# Fitting a helical minibinder to a Cutibacterium OsmC-like protein

The starting design is a 94-residue minibinder that rests mainly on its second and third helices against a largely helical patch of an OsmC-like protein from Cutibacterium. All structures and outcomes here come from computational prediction, and none is confirmed by experiment.

Target sequence: MSSTERKISLTRTSKGEYTATNDRGGTLNLSANGTLDFTPVEALLAAVGACSSVDVDAVTSRHTEPDSFKVTVRADKITTPNAASKLDNLELHYTIDVSTDDERETEKLNTLVARAAQISRDRDCTVSRTVEDPTQVTFFVNGAELD

Starting binder: NPVLRMIDEADRVVDGDPQAFGEERAREVGEAYMRDDEISEDEARLYGIFLAFYLAIFRARFEGDSEALVEAEVRRFKRDLRELRRATRRRLAQ

Co-folded model of the target and the binder:
Amino acid sequence: MSSTERKISLTRTSKGEYTATNDRGGTLNLSANGTLDFTPVEALLAAVGACSSVDVDAVTSRHTEPDSFKVTVRADKITTPNAASKLDNLELHYTIDVSTDDERETEKLNTLVARAAQISRDRDCTVSRTVEDPTQVTFFVNGAELD
Amino acid sequence: NPVLRMIDEADRVVDGDPQAFGEERAREVGEAYMRDDEISEDEARLYGIFLAFYLAIFRARFEGDSEALVEAEVRRFKRDLRELRRATRRRLAQ
């Protein structure tokens, strides 16, 4: 088994406002206050979409520059009385236009793109796989592990 | 059988330079899809294995993963090739 760490820091800037930073100096703002910034749930959806898009884009861009490349990521938020909310029925909807002057060539390119998406879903996308086969989440508060 | 020959060649060559191998196989898959000839079921399965390997190596570089992860992906690739070889031989024997 091989393991490497992935880590970000998240700092509260005000009530319900957070800035995540990575080790390269990059930032991402998150908000729970209904602002234009992404919510935590929206960031999760974006992470799923972007992770899979890396695979599809890697195959597509090797063979053509698409006219457009869009992904809609949607899920249901399921809330029941006295239970924690969760996401369910997560879907990625790719709309990728690889049109060429030759309709047969376009169809062949679309088949290759669909194949890449299938491989991403089934084997390669780290974030999707983590959502489908979840891992342990452990909390520590001021150095003390919560039971 | 041309798919069995491709499997044997891939198994021999992948260890030399896994990144270059993956890129070349992805190029060949794209070219195969653009030909006017139909892709056989066995070819489609092999091309899926080639693309999966390319993407795994691409992601390993993209995420900054170690040489150990590249070696693990080569082992997985060879396992996938062995499974396809067995399945292909069973179909040809029928």

Binder helix 2 lies along the target's E105 to L112 stretch, while helix 3 covers target V54, A58, V59 and I119. Each round edits the incumbent, the best design so far. Edited positions always belong to the binder.

## Helices 3 and 4

Q: In round 1, A44 makes a backbone hydrogen bond to target R115, L55 packs against target D55, V59 and I119, L69 grazes target S2, and D80 pairs with target R123. What is A44Y/L55N/L69M/D80P likely to do to binding?

A: Likely diminish it greatly, and no credible pose emerges. A polar residue on the packing face and a proline within a helix are both suspects, but neither is tested alone.

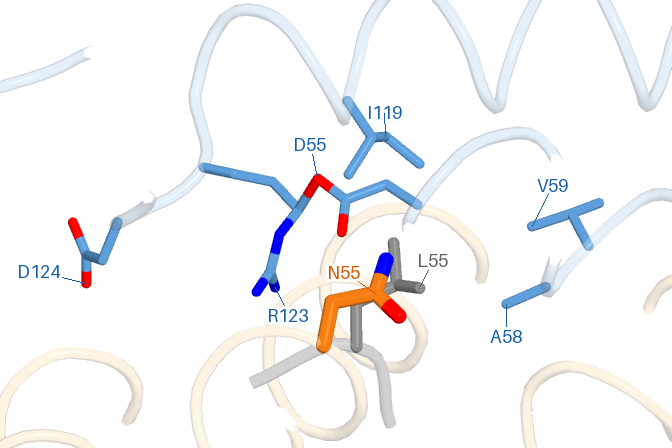
L55N near target D55, V59 and I119, with the old side chain gray, the new one orange and target residues blue. Dashes in these pictures mark polar contacts in a single prediction; the text counts only contacts that most of the models share.

## Around target R62 and K108

Q: R27 only brushes target R62 and H63. Does R27D make this a weaker binder?

A: Not weaker; predicted stronger, in fact. D27 forms a salt bridge with target R62, plausibly turning repulsion into attraction. Binder E23, A26 and Y54 gain contacts too, though binder D65 loses its bridge to target R6. R27D carries forward.

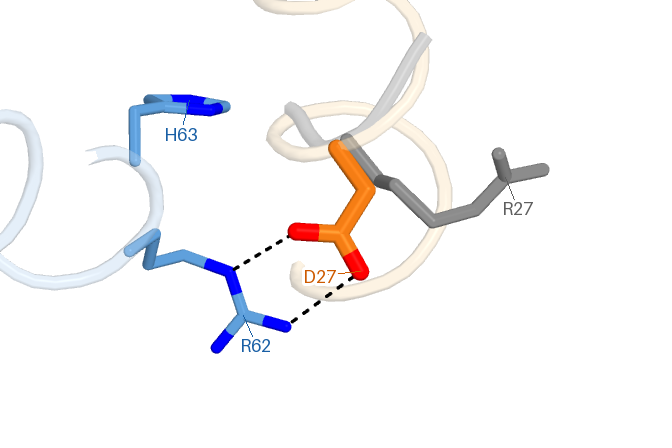
R27D beside target R62 and H63.

Q: M34 packs against target E105, K108 and L109, with a backbone hydrogen bond to K108. Does M34I improve recognition?

A: No, predicted recognition is about the same, so the incumbent stays. I34 keeps target E105 and L109, but binder positions 34 to 36 lose their links to K108. Those links appear dispensable here.

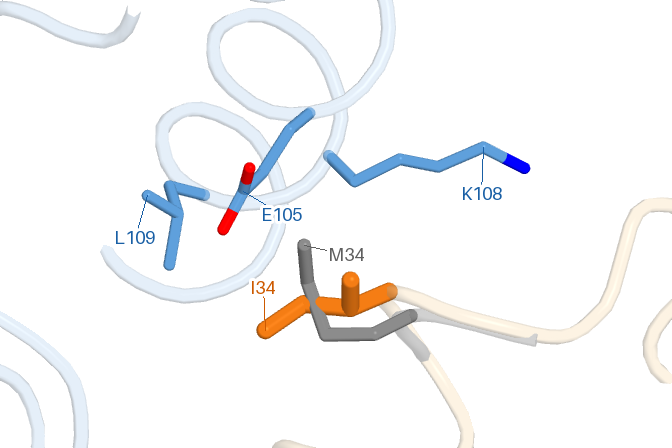
M34I with target E105, K108 and L109.

Q: Y54 packs against target A58, V59 and R62 and hydrogen-bonds to the A58 backbone. True or false: Y54F changes binding very little.

A: False; modelled binding improves. F54 keeps the packing without the hydrogen bond, and binder D65 regains target R6. The site seems to prefer a wholly nonpolar ring. Y54F joins the incumbent.

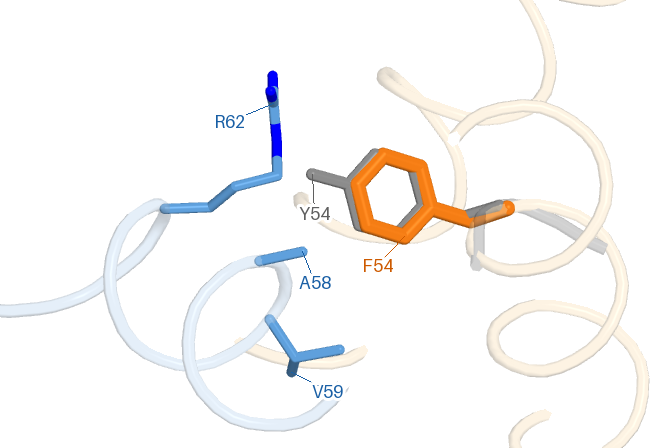
Y54F against target A58, V59 and R62.

Q: M34 still sits against target E105, K108 and L109. Does M34F gain or lose affinity?

A: It loses predicted affinity. F34 packs against the same residues, though the backbone hydrogen bond goes. Since isoleucine is tolerated without that bond, the ring's bulk is the likelier problem.

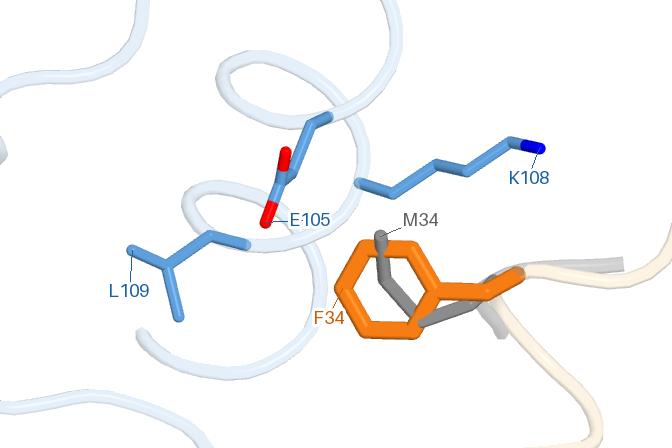
M34F with target E105, K108 and L109.

Q: E23 leans on target R62. Is E23K likely to strengthen binding?

A: No, it probably weakens it. K23 still touches that arginine, but presumably gives up the benefit of a nearby negative charge.

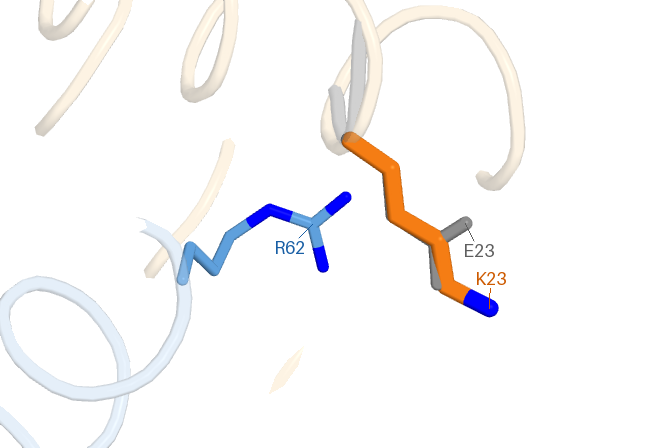
E23K beside target R62.

Q: A26 hydrogen-bonds to target H63 through its backbone. What is A26Q likely to do to binding?

A: Likely diminish it. Q26 both packs against and hydrogen-bonds to H63, and other binder residues gain contacts with target R115 and I119. These additions do not explain the decline.

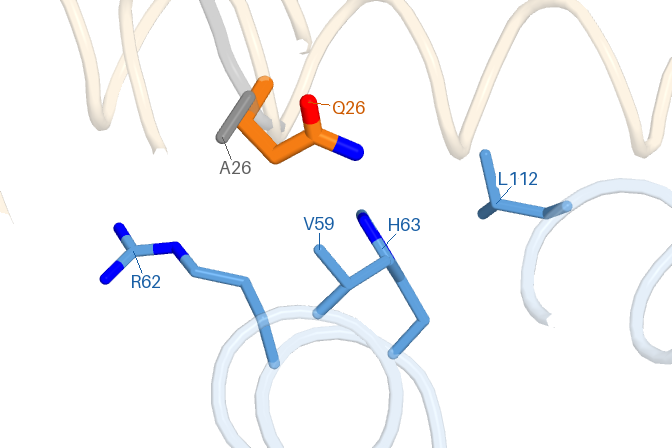
A26Q near target R62 and H63.

Q: F54 rests on target A58, V59 and R62. Does F54H make this a weaker binder?

A: Yes, far weaker in the prediction, with no reliable pose. Histidine is smaller and more polar, which fits the idea that this spot wants a hydrophobic ring.

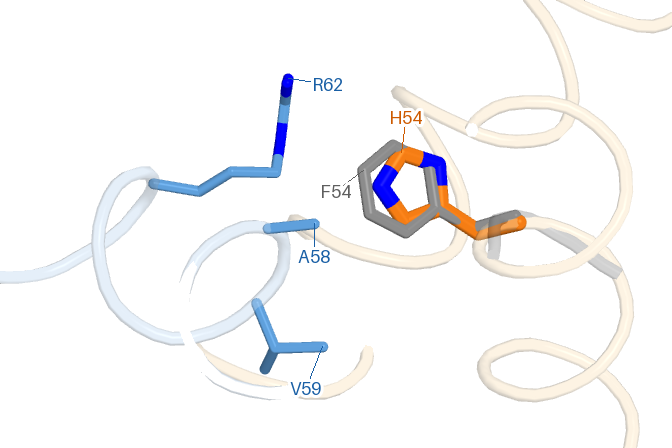
F54H with target A58, V59 and R62.

Q: Back at E23, which touches target R62, does E23L improve recognition?

A: No, computed recognition worsens, although L23 keeps the contact. Both a neutral and a positive replacement do worse, suggesting that glutamate's charge helps even without a salt bridge.

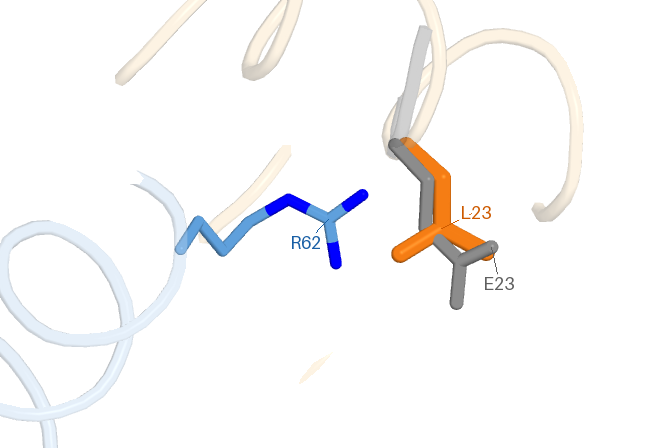
E23L beside target R62.

Q: G30 scarcely reaches target H63 and L112. True or false: G30V changes binding very little.

A: False; predicted binding improves. V30 packs against target R62, H63 and L112, probably filling space that glycine leaves empty. Target H63 also gains a contact with binder M34 while losing its bond to binder A26. G30V is kept.

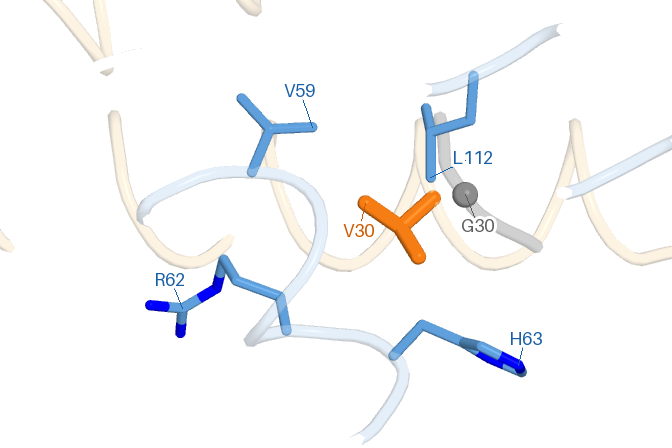
G30V among target V59, R62, H63 and L112.

Q: D36, in a loop, forms a salt bridge with target K108. Does D36R gain or lose affinity?

A: It is expected to lose a great deal, and the pose becomes uncertain. M34I loses this bridge at no evident cost, so the likelier trouble is placing a long, positive side chain near target R104, K108 and R115.

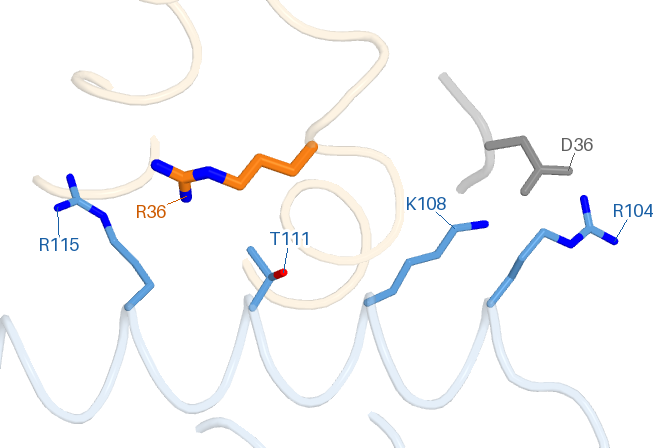
D36R overlaid on the incumbent's pose, near target R104, K108, T111 and R115.

## Along helix 3 and its neighbors

Q: A44 bonds to target R115 through its backbone, D65 pairs with target R6, and F62 and A68 have no steady contact. Is A44W/F62L/D65E/A68E likely to strengthen binding?

A: Yes, likely, and all four edits carry forward. W44 keeps the backbone bond and adds packing against target R115. E65 keeps the bridge and adds a hydrogen bond to target T4. L62 skims target V54, and E68 stays off the interface. Tryptophan's broad face and glutamate's longer reach may both help, but no single edit can be credited.

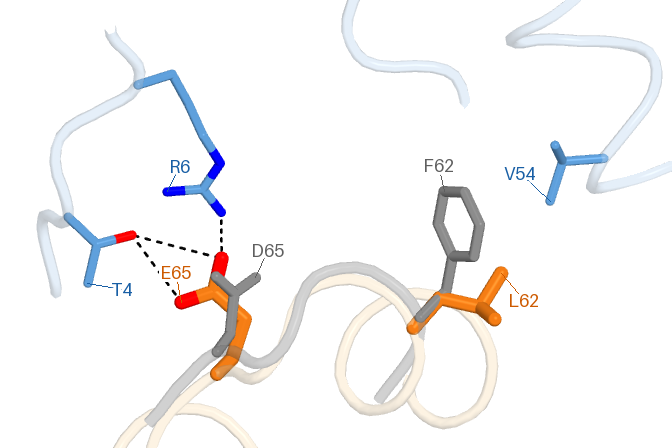
D65E and F62L near target T4, R6 and V54.

Q: R59 forms salt bridges with target D55 and D124 and hydrogen-bonds to the backbones of target C51 and D124. What is R59W likely to do to binding?

A: Likely diminish it sharply. W59 packs against target C51 and V54 and hydrogen-bonds to both aspartates, but the salt bridges vanish. This acidic pocket apparently needs a positive charge.

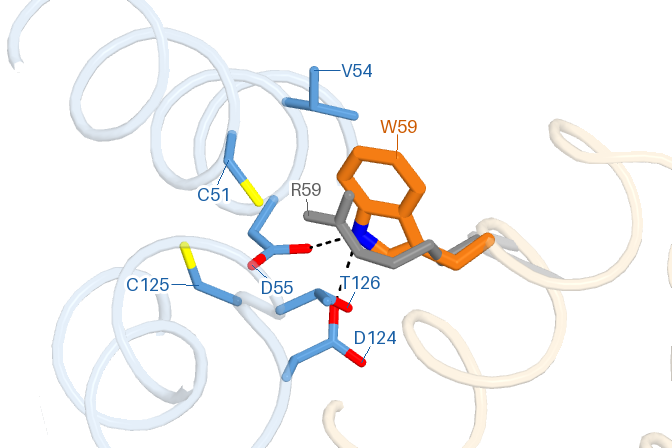
R59W among target C51, V54, D55 and D124.

Q: G48 lightly touches target R115 and I119. Does G48T make this a weaker binder?

A: Yes, the prediction is weaker. T48 packs against target I119, but binder E23, Y33 and W44 each lose a contact. The added bulk may wedge the surfaces apart.

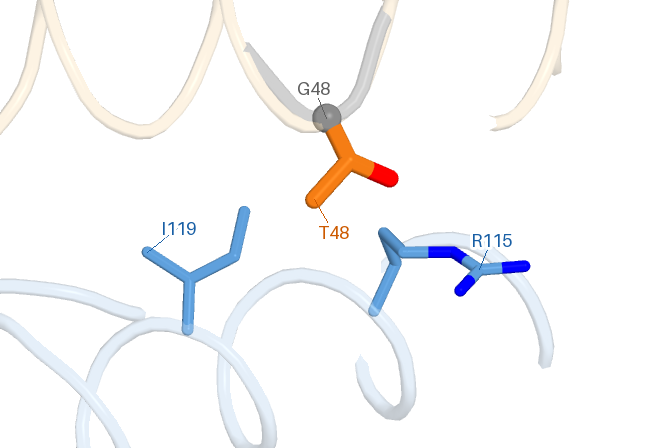
G48T beside target R115 and I119.

Q: R75, on helix 4, makes no lasting contact with the target. Does R75E improve recognition?

A: No, modelled recognition is essentially unaffected, and the edit is not kept. E75 also stays clear of the target, probably too far away for the charge reversal to matter.

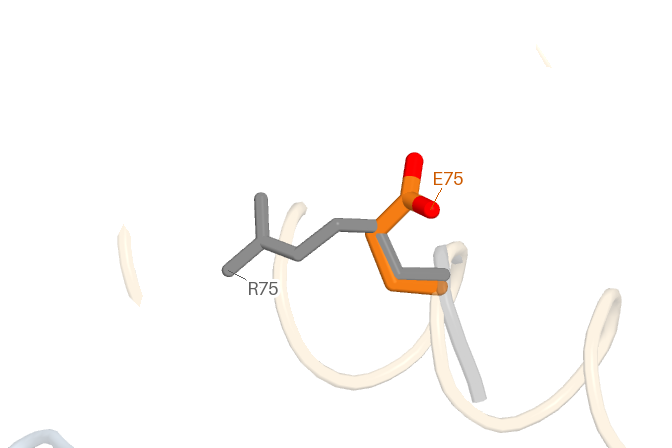
R75E, with no target residue close enough to draw.

Q: F58 packs against target V54 and A58. True or false: F58N changes binding very little.

A: True, as predicted, and the incumbent stands. N58 only grazes target A58, so the lost packing seems to contribute little.

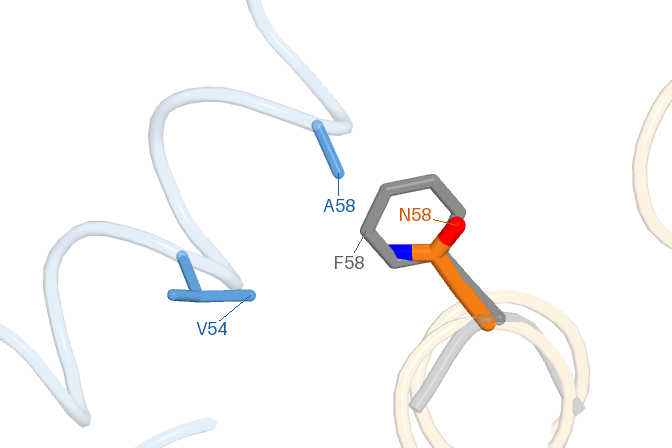
F58N near target V54 and A58.

Q: A56 just reaches target D124. Does A56Y gain or lose affinity?

A: It loses computed affinity. Y56 gets no better hold on D124, while binder L55 loses that residue and binder D36 loses target K108. The large ring may nudge the binder out of position.

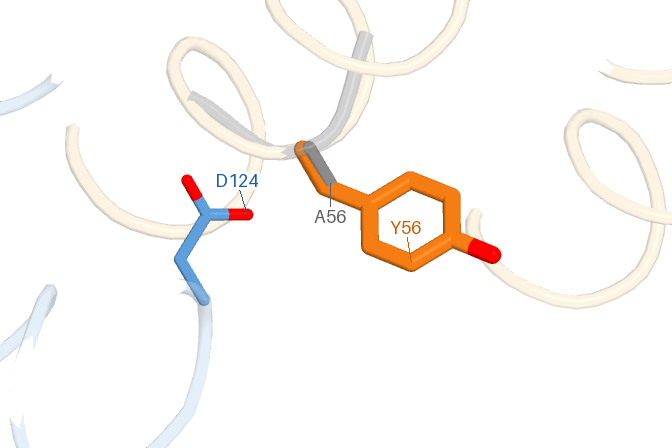
A56Y beside target D124.

## What this target wants

The best design comes from round 12 and carries R27D/G30V/A44W/Y54F/F62L/D65E/A68E. It is predicted to bind far better than the start, with a confidently modelled interface.

Final binder: NPVLRMIDEADRVVDGDPQAFGEERADEVVEAYMRDDEISEDEWRLYGIFLAFFLAIFRARLEGESEELVEAEVRRFKRDLRELRRATRRRLAQ

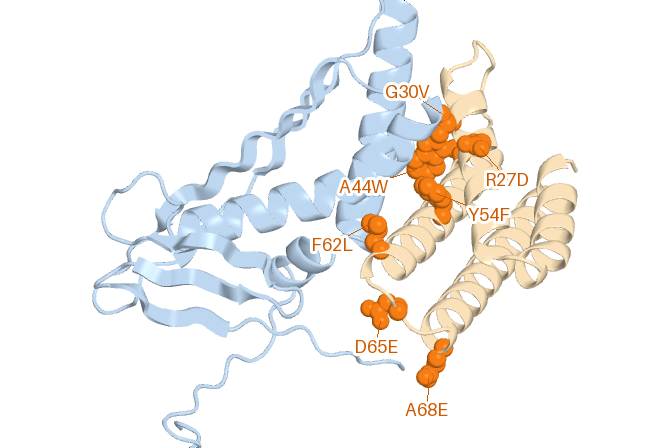
The final complex, with the target pale blue, the binder pale orange and changed side chains as orange spheres.

The predictions favor matching charges locally: arginine at binder position 59 for target D55 and D124, acids at 23 and 27 for target R62, and aspartate at 36 for target R104 and K108.

They also favor closely fitted hydrophobic side chains: phenylalanine at binder position 54, valine at 30, and methionine or isoleucine at 34. Binder W44 against target R115 and binder E65 by target T4 and R6 are supported only as part of a group. Binder Y33, L51 and L55 supply further packing but are never tested individually, while positions 58 and 75 tolerate the edits tried.

The changes to avoid, by these predictions, are a positive charge at binder position 23 or 36, a polar ring at 54, an aromatic at 34 or 59, and extra bulk at 26, 48 or 56.